# Fitting a nanobody to an acyl carrier protein

A surface that mixes charged and oily side chains poses a chemical problem: a binder can gain by covering the hydrocarbon, but pays for stripping water from the charges. The site considered here, on an acyl carrier protein from Hyphomicrobiales, presented such a mixture to a nanobody.

Target sequence: MISEAEVYSAMREIFSDVFMRDDIEISPSLSAKDVKEWDSFKNVEVILATETYFTVKLTSAEIDNLRTLSDLVRIAAQRGRLPAHPA

Starting nanobody: QVQLVESGGSLVQPGGSLRLSCAASGRTSTVAQMGWFRQAPGKEREFVAAISRLGFRINYADSAKGRFTLSRDNTKNTVYLQMNSLKPDDTAVYYCAAGRRFRLATQSEEYAYWGQGTQVTVSS

Structure prediction before any mutation:
């Protein structure tokens, strides 16, 4: 397990990379409604980037039940790992 | 503040393959994108490919699509350009570049840091 604080910090980098913006505010309640470019294709990219970054695979049921960022963070914190990343 | 060192340039026969590397050092936390440009004799420097910091987004020039693959190893702050099916008109000095903006830019002016270049020669 990794802390949710560590996961939120990584999510900031993931979203910046996937959306190519550095102005998305990362919070537990963040959802597609808050980001204009977050359509269904981008949603798949966010999930895939999260899976790749944390070496974790979400089930179809978990994907279907995602409502806000906190749901994704919880899964990554419980079942994922932080990569070995140089500073 | 960021140093880029290219390697891997060589003489290769048409149809061959070559892998270029670019190692970044210094204040690499400020780098949002890294890419490759090339300049053939008598031509302007042209965009080849760029990759985002985590590698989730990649942009290729039309001339590179299908033949070149850009990837990165975040544990080493290194990007790699795998070049396959090389042709004589791929002959150029290849430059690694790094930018601070979250944009996979095709214009060289968007890149703040540059390497010294590595020569790729494709000749029969």
């Amino acid at each position: 397990m990794i802390s949710e604080a560590e996961v939120y910090s990584a999510m900031r980098e993931i979203f910046s990379d996937v959306f190519m913006r550095d102005d998305i505010e990362i919070s537990p309640s963040l959802s597609a409604k808050d980001v204009k470019e977050w359509d269904s294709f981008k949603n798949v990219e966010v999930i895939l980037a999260t899976e790749t970054y944390f070496t974790v695979k979400l089930t179809s049921a978990e994907i279907d039940n995602l409502r806000t960022l906190s749901d994704l963070v919880r899964i990554a914190a419980q079942r994922g790992r932080l990569p070995a990343h140089p500073a | 503040q960021v140093q880029l060192v290219e390697s891997g340039g060589s003489l290769v026969q048409p149809g061959g393959s070559l892998r270029l590397s670019c190692a970044a050092s210094g204040r690499t936390s400020t780098v949002a994108q890294m890419g490759w440009f090339r300049q053939a004799p008598g031509k302007e420097r042209e965009f080849v490919a760029a990759i985002s910091r985590l590698g989730f987004r990649i942009n290729y020039a039309d001339s590179a699509k299908g033949r070149f693959t850009l990837s990165r190893d975040n544990t080493k702050n290194t990007v790699y350009l795998q070049m396959n099916s090389l042709k004589p008109d791929d002959t150029a000095v290849y430059y690694c570049a790094a930018g601070r903006r979250f944009r996979l830019a095709t214009q060289s002016e968007e890149y703040a840091y540059w390497g010294q270049g590595t020569q790729v020669t494709v000749s029969s």

Residues are numbered sequentially along each chain, without an antibody numbering scheme. All complexes were modeled, and every binding outcome was a prediction drawn from them, not a measurement.

Initially, the nanobody's CDR2 loop gathered around the target's Asp17, which accepted hydrogen bonds from Ser52 and the backbones of Arg53, Leu54 and Phe56. Leu54, Phe56 and Arg57 covered nearby hydrophobic residues, while Phe102 and Leu104 of CDR3 lay against the target's Met20. Each mutant was built from, and compared with, the best design so far, called the incumbent.

## Arginine 53 to leucine, glycine 55 to phenylalanine

This mutant was predicted to bind far worse than the incumbent. The backbone of Arg53 had bonded to the target's Asp17, which Gly55 only grazed. Lost positive charge or added bulk could have disturbed CDR2, but the mutant had no reliable docked structure to distinguish them.

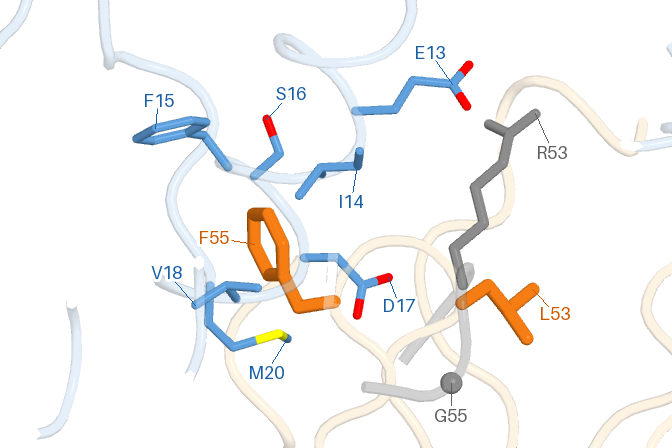
Arginine 53 to leucine and glycine 55 to phenylalanine, overlaid on the earlier pose near target Glu13 and Asp17, with old side chains gray, new ones orange and target residues blue. Dashes in these pictures mark polar contacts in a single prediction; the discussion ignores those that don't recur across predictions.

## Phenylalanine 56 to leucine, phenylalanine 102 to leucine

Modeling indicated a large loss in affinity. Phe56 had rested on the target's Asp17, Val18, Ala49 and Thr52, and Phe102 on Ser16, Met20, Arg21 and Asp22. Leucine is hydrophobic but lacks a broad, flat face, so either patch may have been poorly covered. The mutant's placement was uncertain.

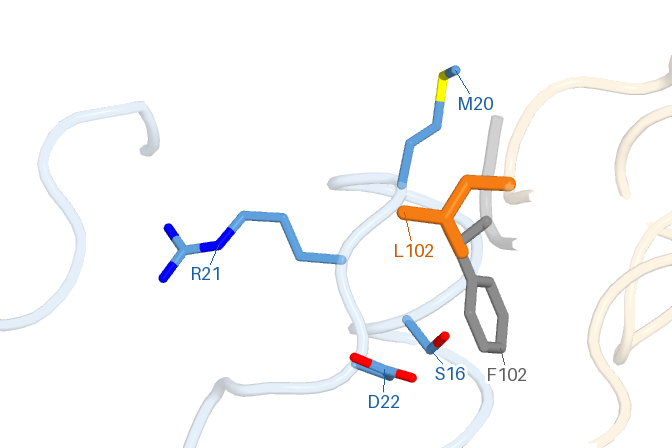
Phenylalanine 102 to leucine, beside target Ser16, Met20, Arg21 and Asp22.

## Serine 52 to aspartate, arginine 53 to isoleucine

The computed outcome was strongly negative for binding, and no dependable complex emerged. Ser52 had hydrogen-bonded to the target's Asp17 and touched Met20. Aspartate would set one carboxylate against another, while isoleucine removed a neighboring positive charge. Both plausibly contributed.

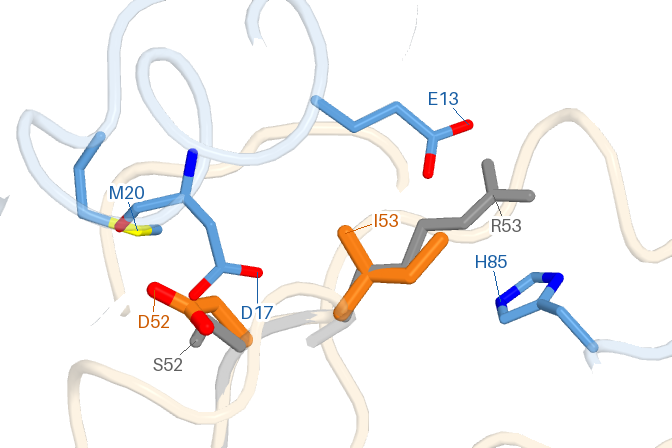
Serine 52 to aspartate and arginine 53 to isoleucine, overlaid on the earlier pose near target Glu13, Asp17 and Met20.

## Arginine 53 to proline, phenylalanine 102 to tyrosine

The predicted effect on binding was highly unfavorable. Proline has no backbone NH and could not donate a bond to the target's Asp17 as Arg53 had. Tyrosine added a hydroxyl to the ring beside the target's Met20 and Asp22. Without a trustworthy pose, neither could be singled out.

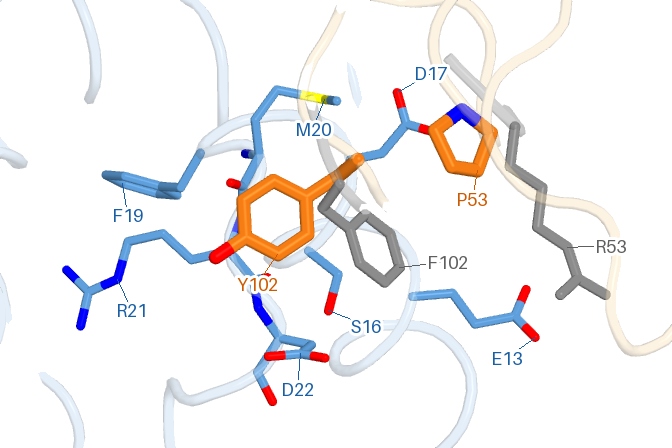
Arginine 53 to proline and phenylalanine 102 to tyrosine, overlaid on the earlier pose near target Asp17, Met20 and Asp22.

## Leucine 104 to isoleucine

Affinity was expected to decrease. Both isomers touched the target's Met20, but in the mutant the binder's Ser52 and Phe102 lost contact with it. Phe102 also left the target's Arg21 and met Glu13. Branching closer to the backbone apparently disturbed the neighbors' fit.

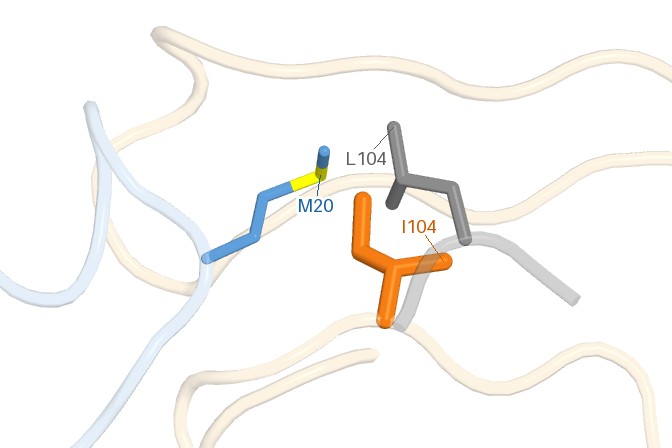
Leucine 104 to isoleucine, beside target Met20.

## Phenylalanine 56 to serine

The model expected binding to fall sharply and could not place the mutant with confidence. Serine was too small to span the target's Val18, Ala49 and Thr52 as the ring had. This incumbent evidently depended on that coverage.

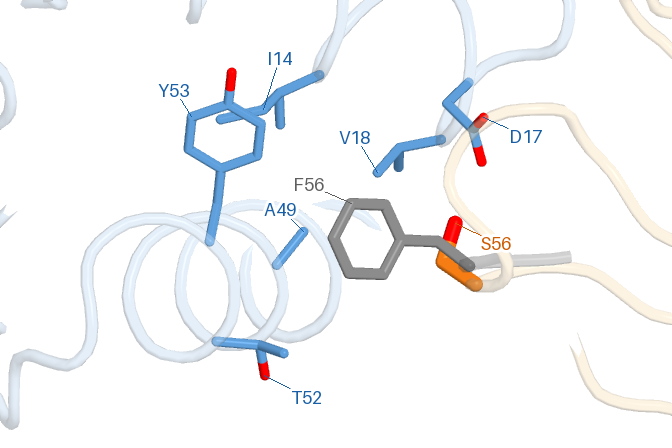
Phenylalanine 56 to serine, overlaid on the earlier pose near target Asp17, Val18, Ala49 and Thr52.

## Glycine 55 to tyrosine, phenylalanine 102 to leucine

Predicted binding was far worse, with no credible docking arrangement. A ring replaced the flexible glycine near the target's Asp17, while another was removed from beside Met20. Crowding in CDR2 or poorer packing in CDR3 could have been responsible, and the starting design remained the incumbent.

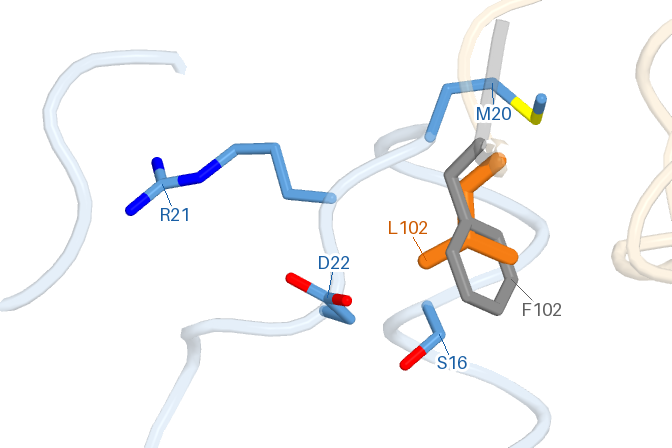
Phenylalanine 102 to leucine, overlaid on the earlier pose near target Ser16, Met20, Arg21 and Asp22.

## Glutamine 33 to alanine, phenylalanine 102 to arginine

Modeling indicated a gain in affinity. Arg102 retained the ring's packing against the target's Ser16, Met20 and Asp22, and added salt bridges to Glu13, Asp17 and Asp22. Arginine suits such a spot because its hydrocarbon stem ends in a positive charge. Neither residue at CDR1 position 33 touched the target consistently, though an indirect effect remained possible. Both mutations were carried forward.

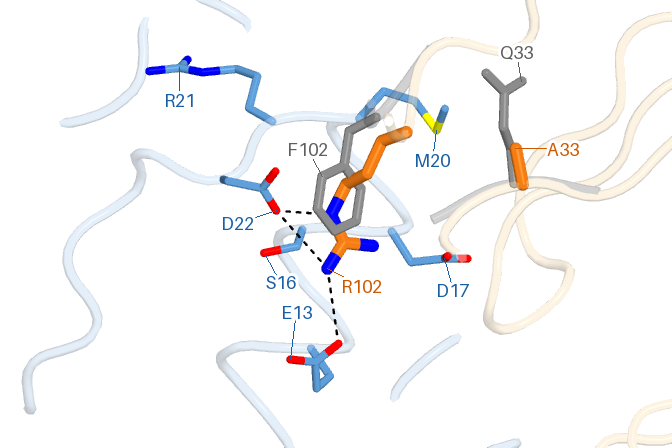
Glutamine 33 to alanine and phenylalanine 102 to arginine, with target Glu13, Asp17, Met20 and Asp22.

## Arginine 57 to asparagine

The computed outcome was positive for binding. In the incumbent, Arg57 had touched the target's Val18 and Met20 and paired with Glu45, but also lay near the like-charged Lys42. Asn57 kept the Met20 contact and hydrogen-bonded to the target backbone at Asp17 and Val18. These bonds and the relief of repulsion apparently outweighed the lost salt bridge. This mutant became the incumbent.

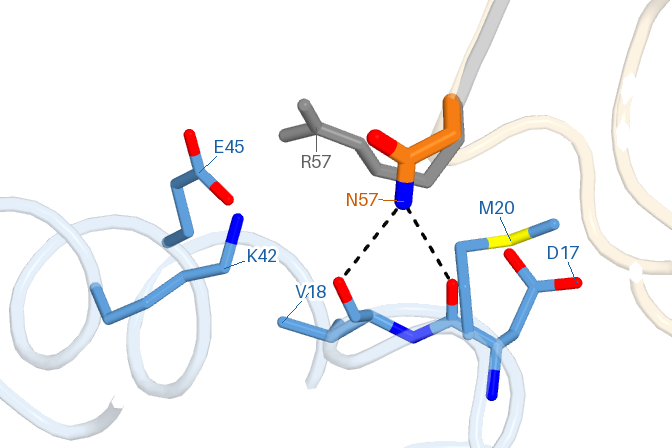
Arginine 57 to asparagine, with target Asp17, Val18, Met20, Lys42 and Glu45.

## Phenylalanine 56 to tyrosine, arginine 102 to methionine

The predicted effect was strongly unfavorable. Tyr56 kept its backbone bond to the target's Asp17, but packed against Glu45 and Ala49, leaving Val18 and Thr52. The binder's Asn57 also lost its bond to Val18. Met102 touched the target's Ser16, Asp17 and Met20 but could not reproduce the incumbent's salt bridges to Glu13 and Asp22. Both loops had thus given up contacts.

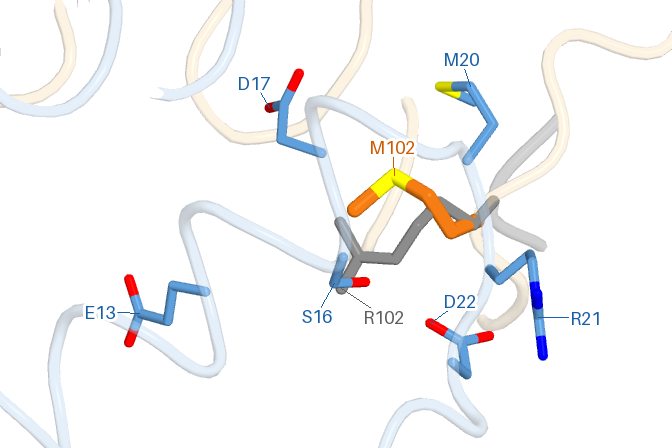
Arginine 102 to methionine, with target Glu13, Ser16, Asp17, Met20 and Asp22.

## Arginine 102 to proline, arginine 103 to serine

Affinity was expected to decrease greatly. Pro102 still touched the target's Met20, Arg21 and Asp22, but the salt bridges disappeared. Ser103, like Arg103, merely brushed Met20. Stripping positive charge from CDR3 probably hurt on this acidic surface, and proline may also have constrained the loop.

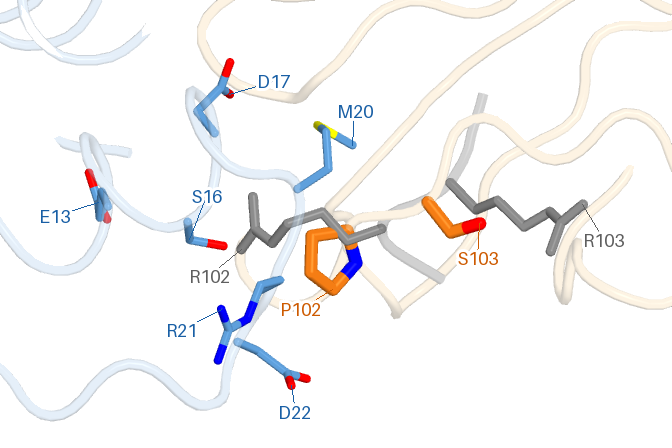
Arginine 102 to proline and arginine 103 to serine, with target Glu13, Met20 and Asp22.

## Serine 52 to asparagine, phenylalanine 56 to valine

The model expected binding to fall. Asn52 bonded to the backbone of the target's Asp17 and lost serine's contact with Met20. Val56 retained Asp17 and Val18 but could not reach Ala49 or Thr52. New hydrogen bonds, from the binder's Gly55 to Asp17 and from Arg102 to the target's Glu13 backbone, evidently did not compensate.

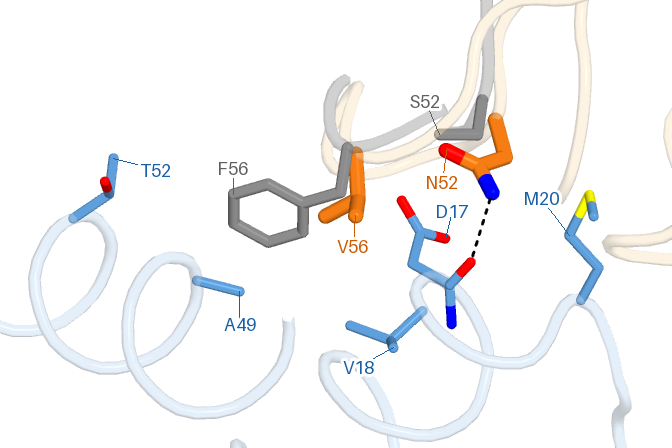
Serine 52 to asparagine and phenylalanine 56 to valine, with target Asp17, Val18, Met20, Ala49 and Thr52.

## Arginine 102 to tyrosine

This mutant was predicted to bind far worse. Tyr102 hydrogen-bonded to the target's Glu13 and, through its backbone, to Asp22, but neutral bonds seemed a poor substitute for salt bridges. CDR2 was affected too: Ser52 lost the target's Met20, and Phe56 lost Val18.

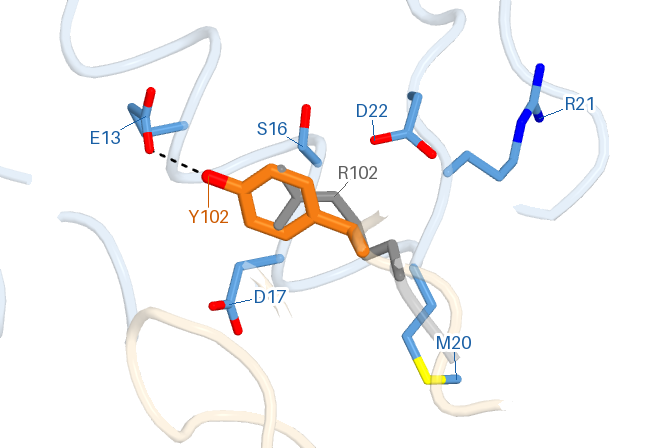
Arginine 102 to tyrosine, with target Glu13, Asp17, Met20 and Asp22.

## Serine 52 to glutamate

Modeling indicated a large loss in affinity and gave no reliable pose. A small hydrogen-bond donor beside the target's Asp17 had become a longer, negative side chain. Made alone, this mutation supported the idea that an acid at 52 repelled or crowded Asp17.

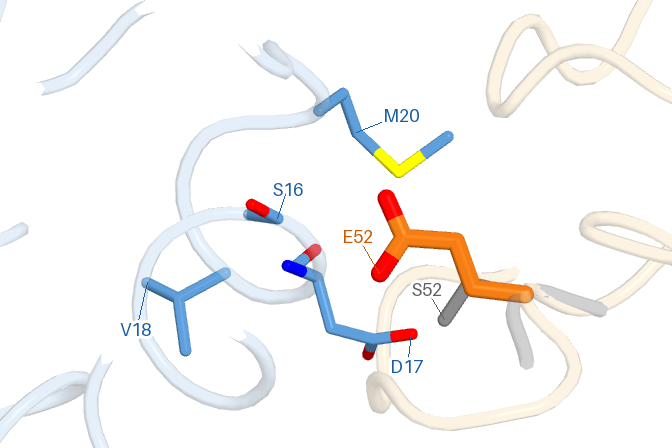
Serine 52 to glutamate, overlaid on the earlier pose near target Asp17 and Met20.

## Arginine 102 to methionine

The computed outcome was negative for binding. Met102 preserved packing on the target's Ser16 and Met20 but lost the salt bridges to Glu13 and Asp22, suggesting that a flexible stem was insufficient without the charge. The decline was smaller than when Tyr56 accompanied it, so that tyrosine had probably carried its own cost.

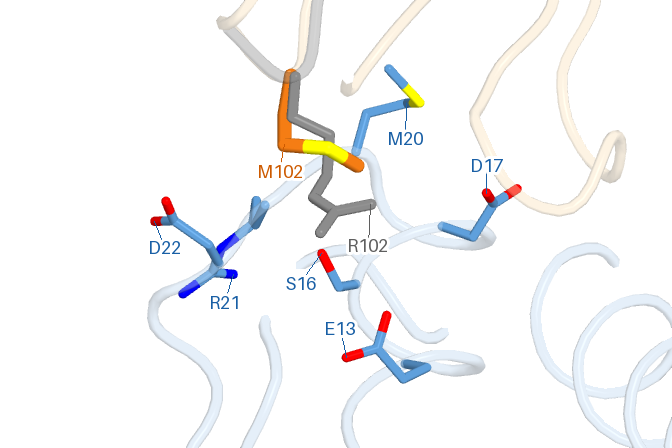
Arginine 102 to methionine, with target Glu13, Ser16, Met20 and Asp22.

## Arginine 53 to phenylalanine, asparagine 57 to glutamate

The predicted effect was severely unfavorable, and the mutant's position was unresolved. Glutamate lacks the amide with which Asn57 could donate bonds to the target backbone at Asp17 and Val18. Together with the loss of Arg53, it also made CDR2 more negative beside an acidic helix. Either mutation might have sufficed.

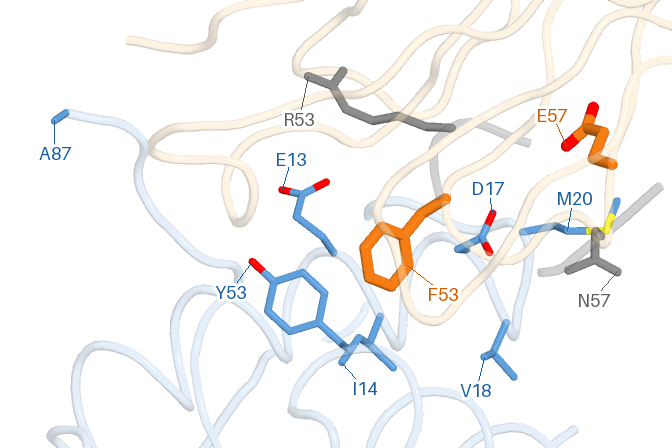
Arginine 53 to phenylalanine and asparagine 57 to glutamate, with target Glu13, Asp17, Val18 and Met20.

## Alanine 32 to lysine, phenylalanine 56 to serine

Affinity was expected to increase. Ala32 in CDR1 had made no lasting contact, whereas Lys32 formed a salt bridge with the target's Glu13. Ser56 gave up Ala49 and Thr52 but kept Val18 and its backbone bond to Asp17. Its hydroxyl added another bond to Asp17, as did the backbone of the binder's Gly55.

The same serine had fared very badly in the starting design. Lys32, Asn57 and Arg102 may have anchored the complex well enough to make the ring dispensable, although serine's own contribution here was not isolated. Both mutations were kept.

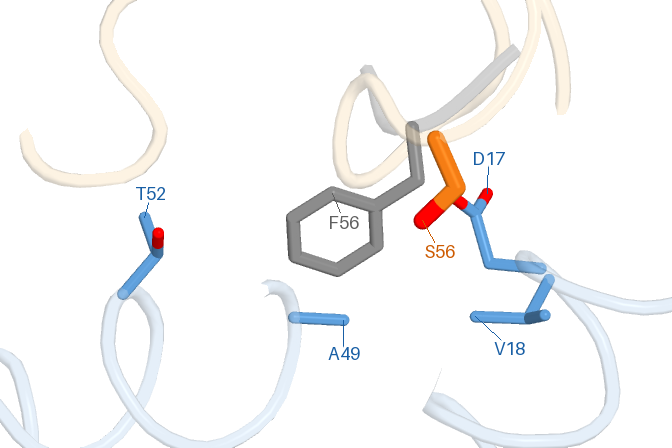
Phenylalanine 56 to serine, with target Asp17, Val18, Ala49 and Thr52.

## The resulting design

That last mutant was the best overall. It carried Lys32, Ala33, Ser56, Asn57 and Arg102, had a confidently modeled interface, and was predicted to bind far better than the starting nanobody.

Final sequence: QVQLVESGGSLVQPGGSLRLSCAASGRTSTVKAMGWFRQAPGKEREFVAAISRLGSNINYADSAKGRFTLSRDNTKNTVYLQMNSLKPDDTAVYYCAAGRRRRLATQSEEYAYWGQGTQVTVSS

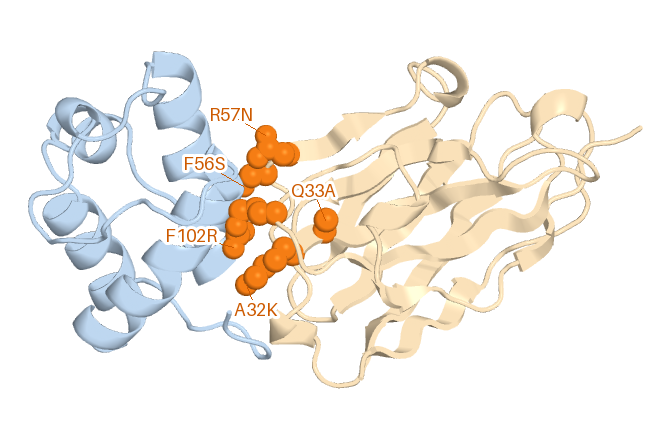
The whole final complex, with the target pale blue, the binder pale orange and side chains differing from the start as orange spheres.

## What this target wants from a binder

The predictions favored surrounding the target's Asp17 with hydrogen-bond donors: the binder's Ser52, the backbone from Arg53 through Ser56, and the Ser56 hydroxyl. They also favored positive side chains facing acids. Arg102 bridged the target's Glu13, Asp17 and Asp22, while Lys32 and Arg53 paired with Glu13. Near the target's Lys42, however, binder position 57 did better with a neutral amide that bonded to backbone.

Hydrophobic contact came from Leu54, never varied, against the target's Ile14 and Tyr53, and from Leu104 against Met20. At binder position 56, serine was favored over phenylalanine only alongside the other retained mutations.

The predictions argued against an acid at binder position 52, isoleucine at 104 and neutral replacements for Arg102. Replacing Arg53 or putting a ring at Gly55 also accompanied large predicted losses, although neither was tested alone.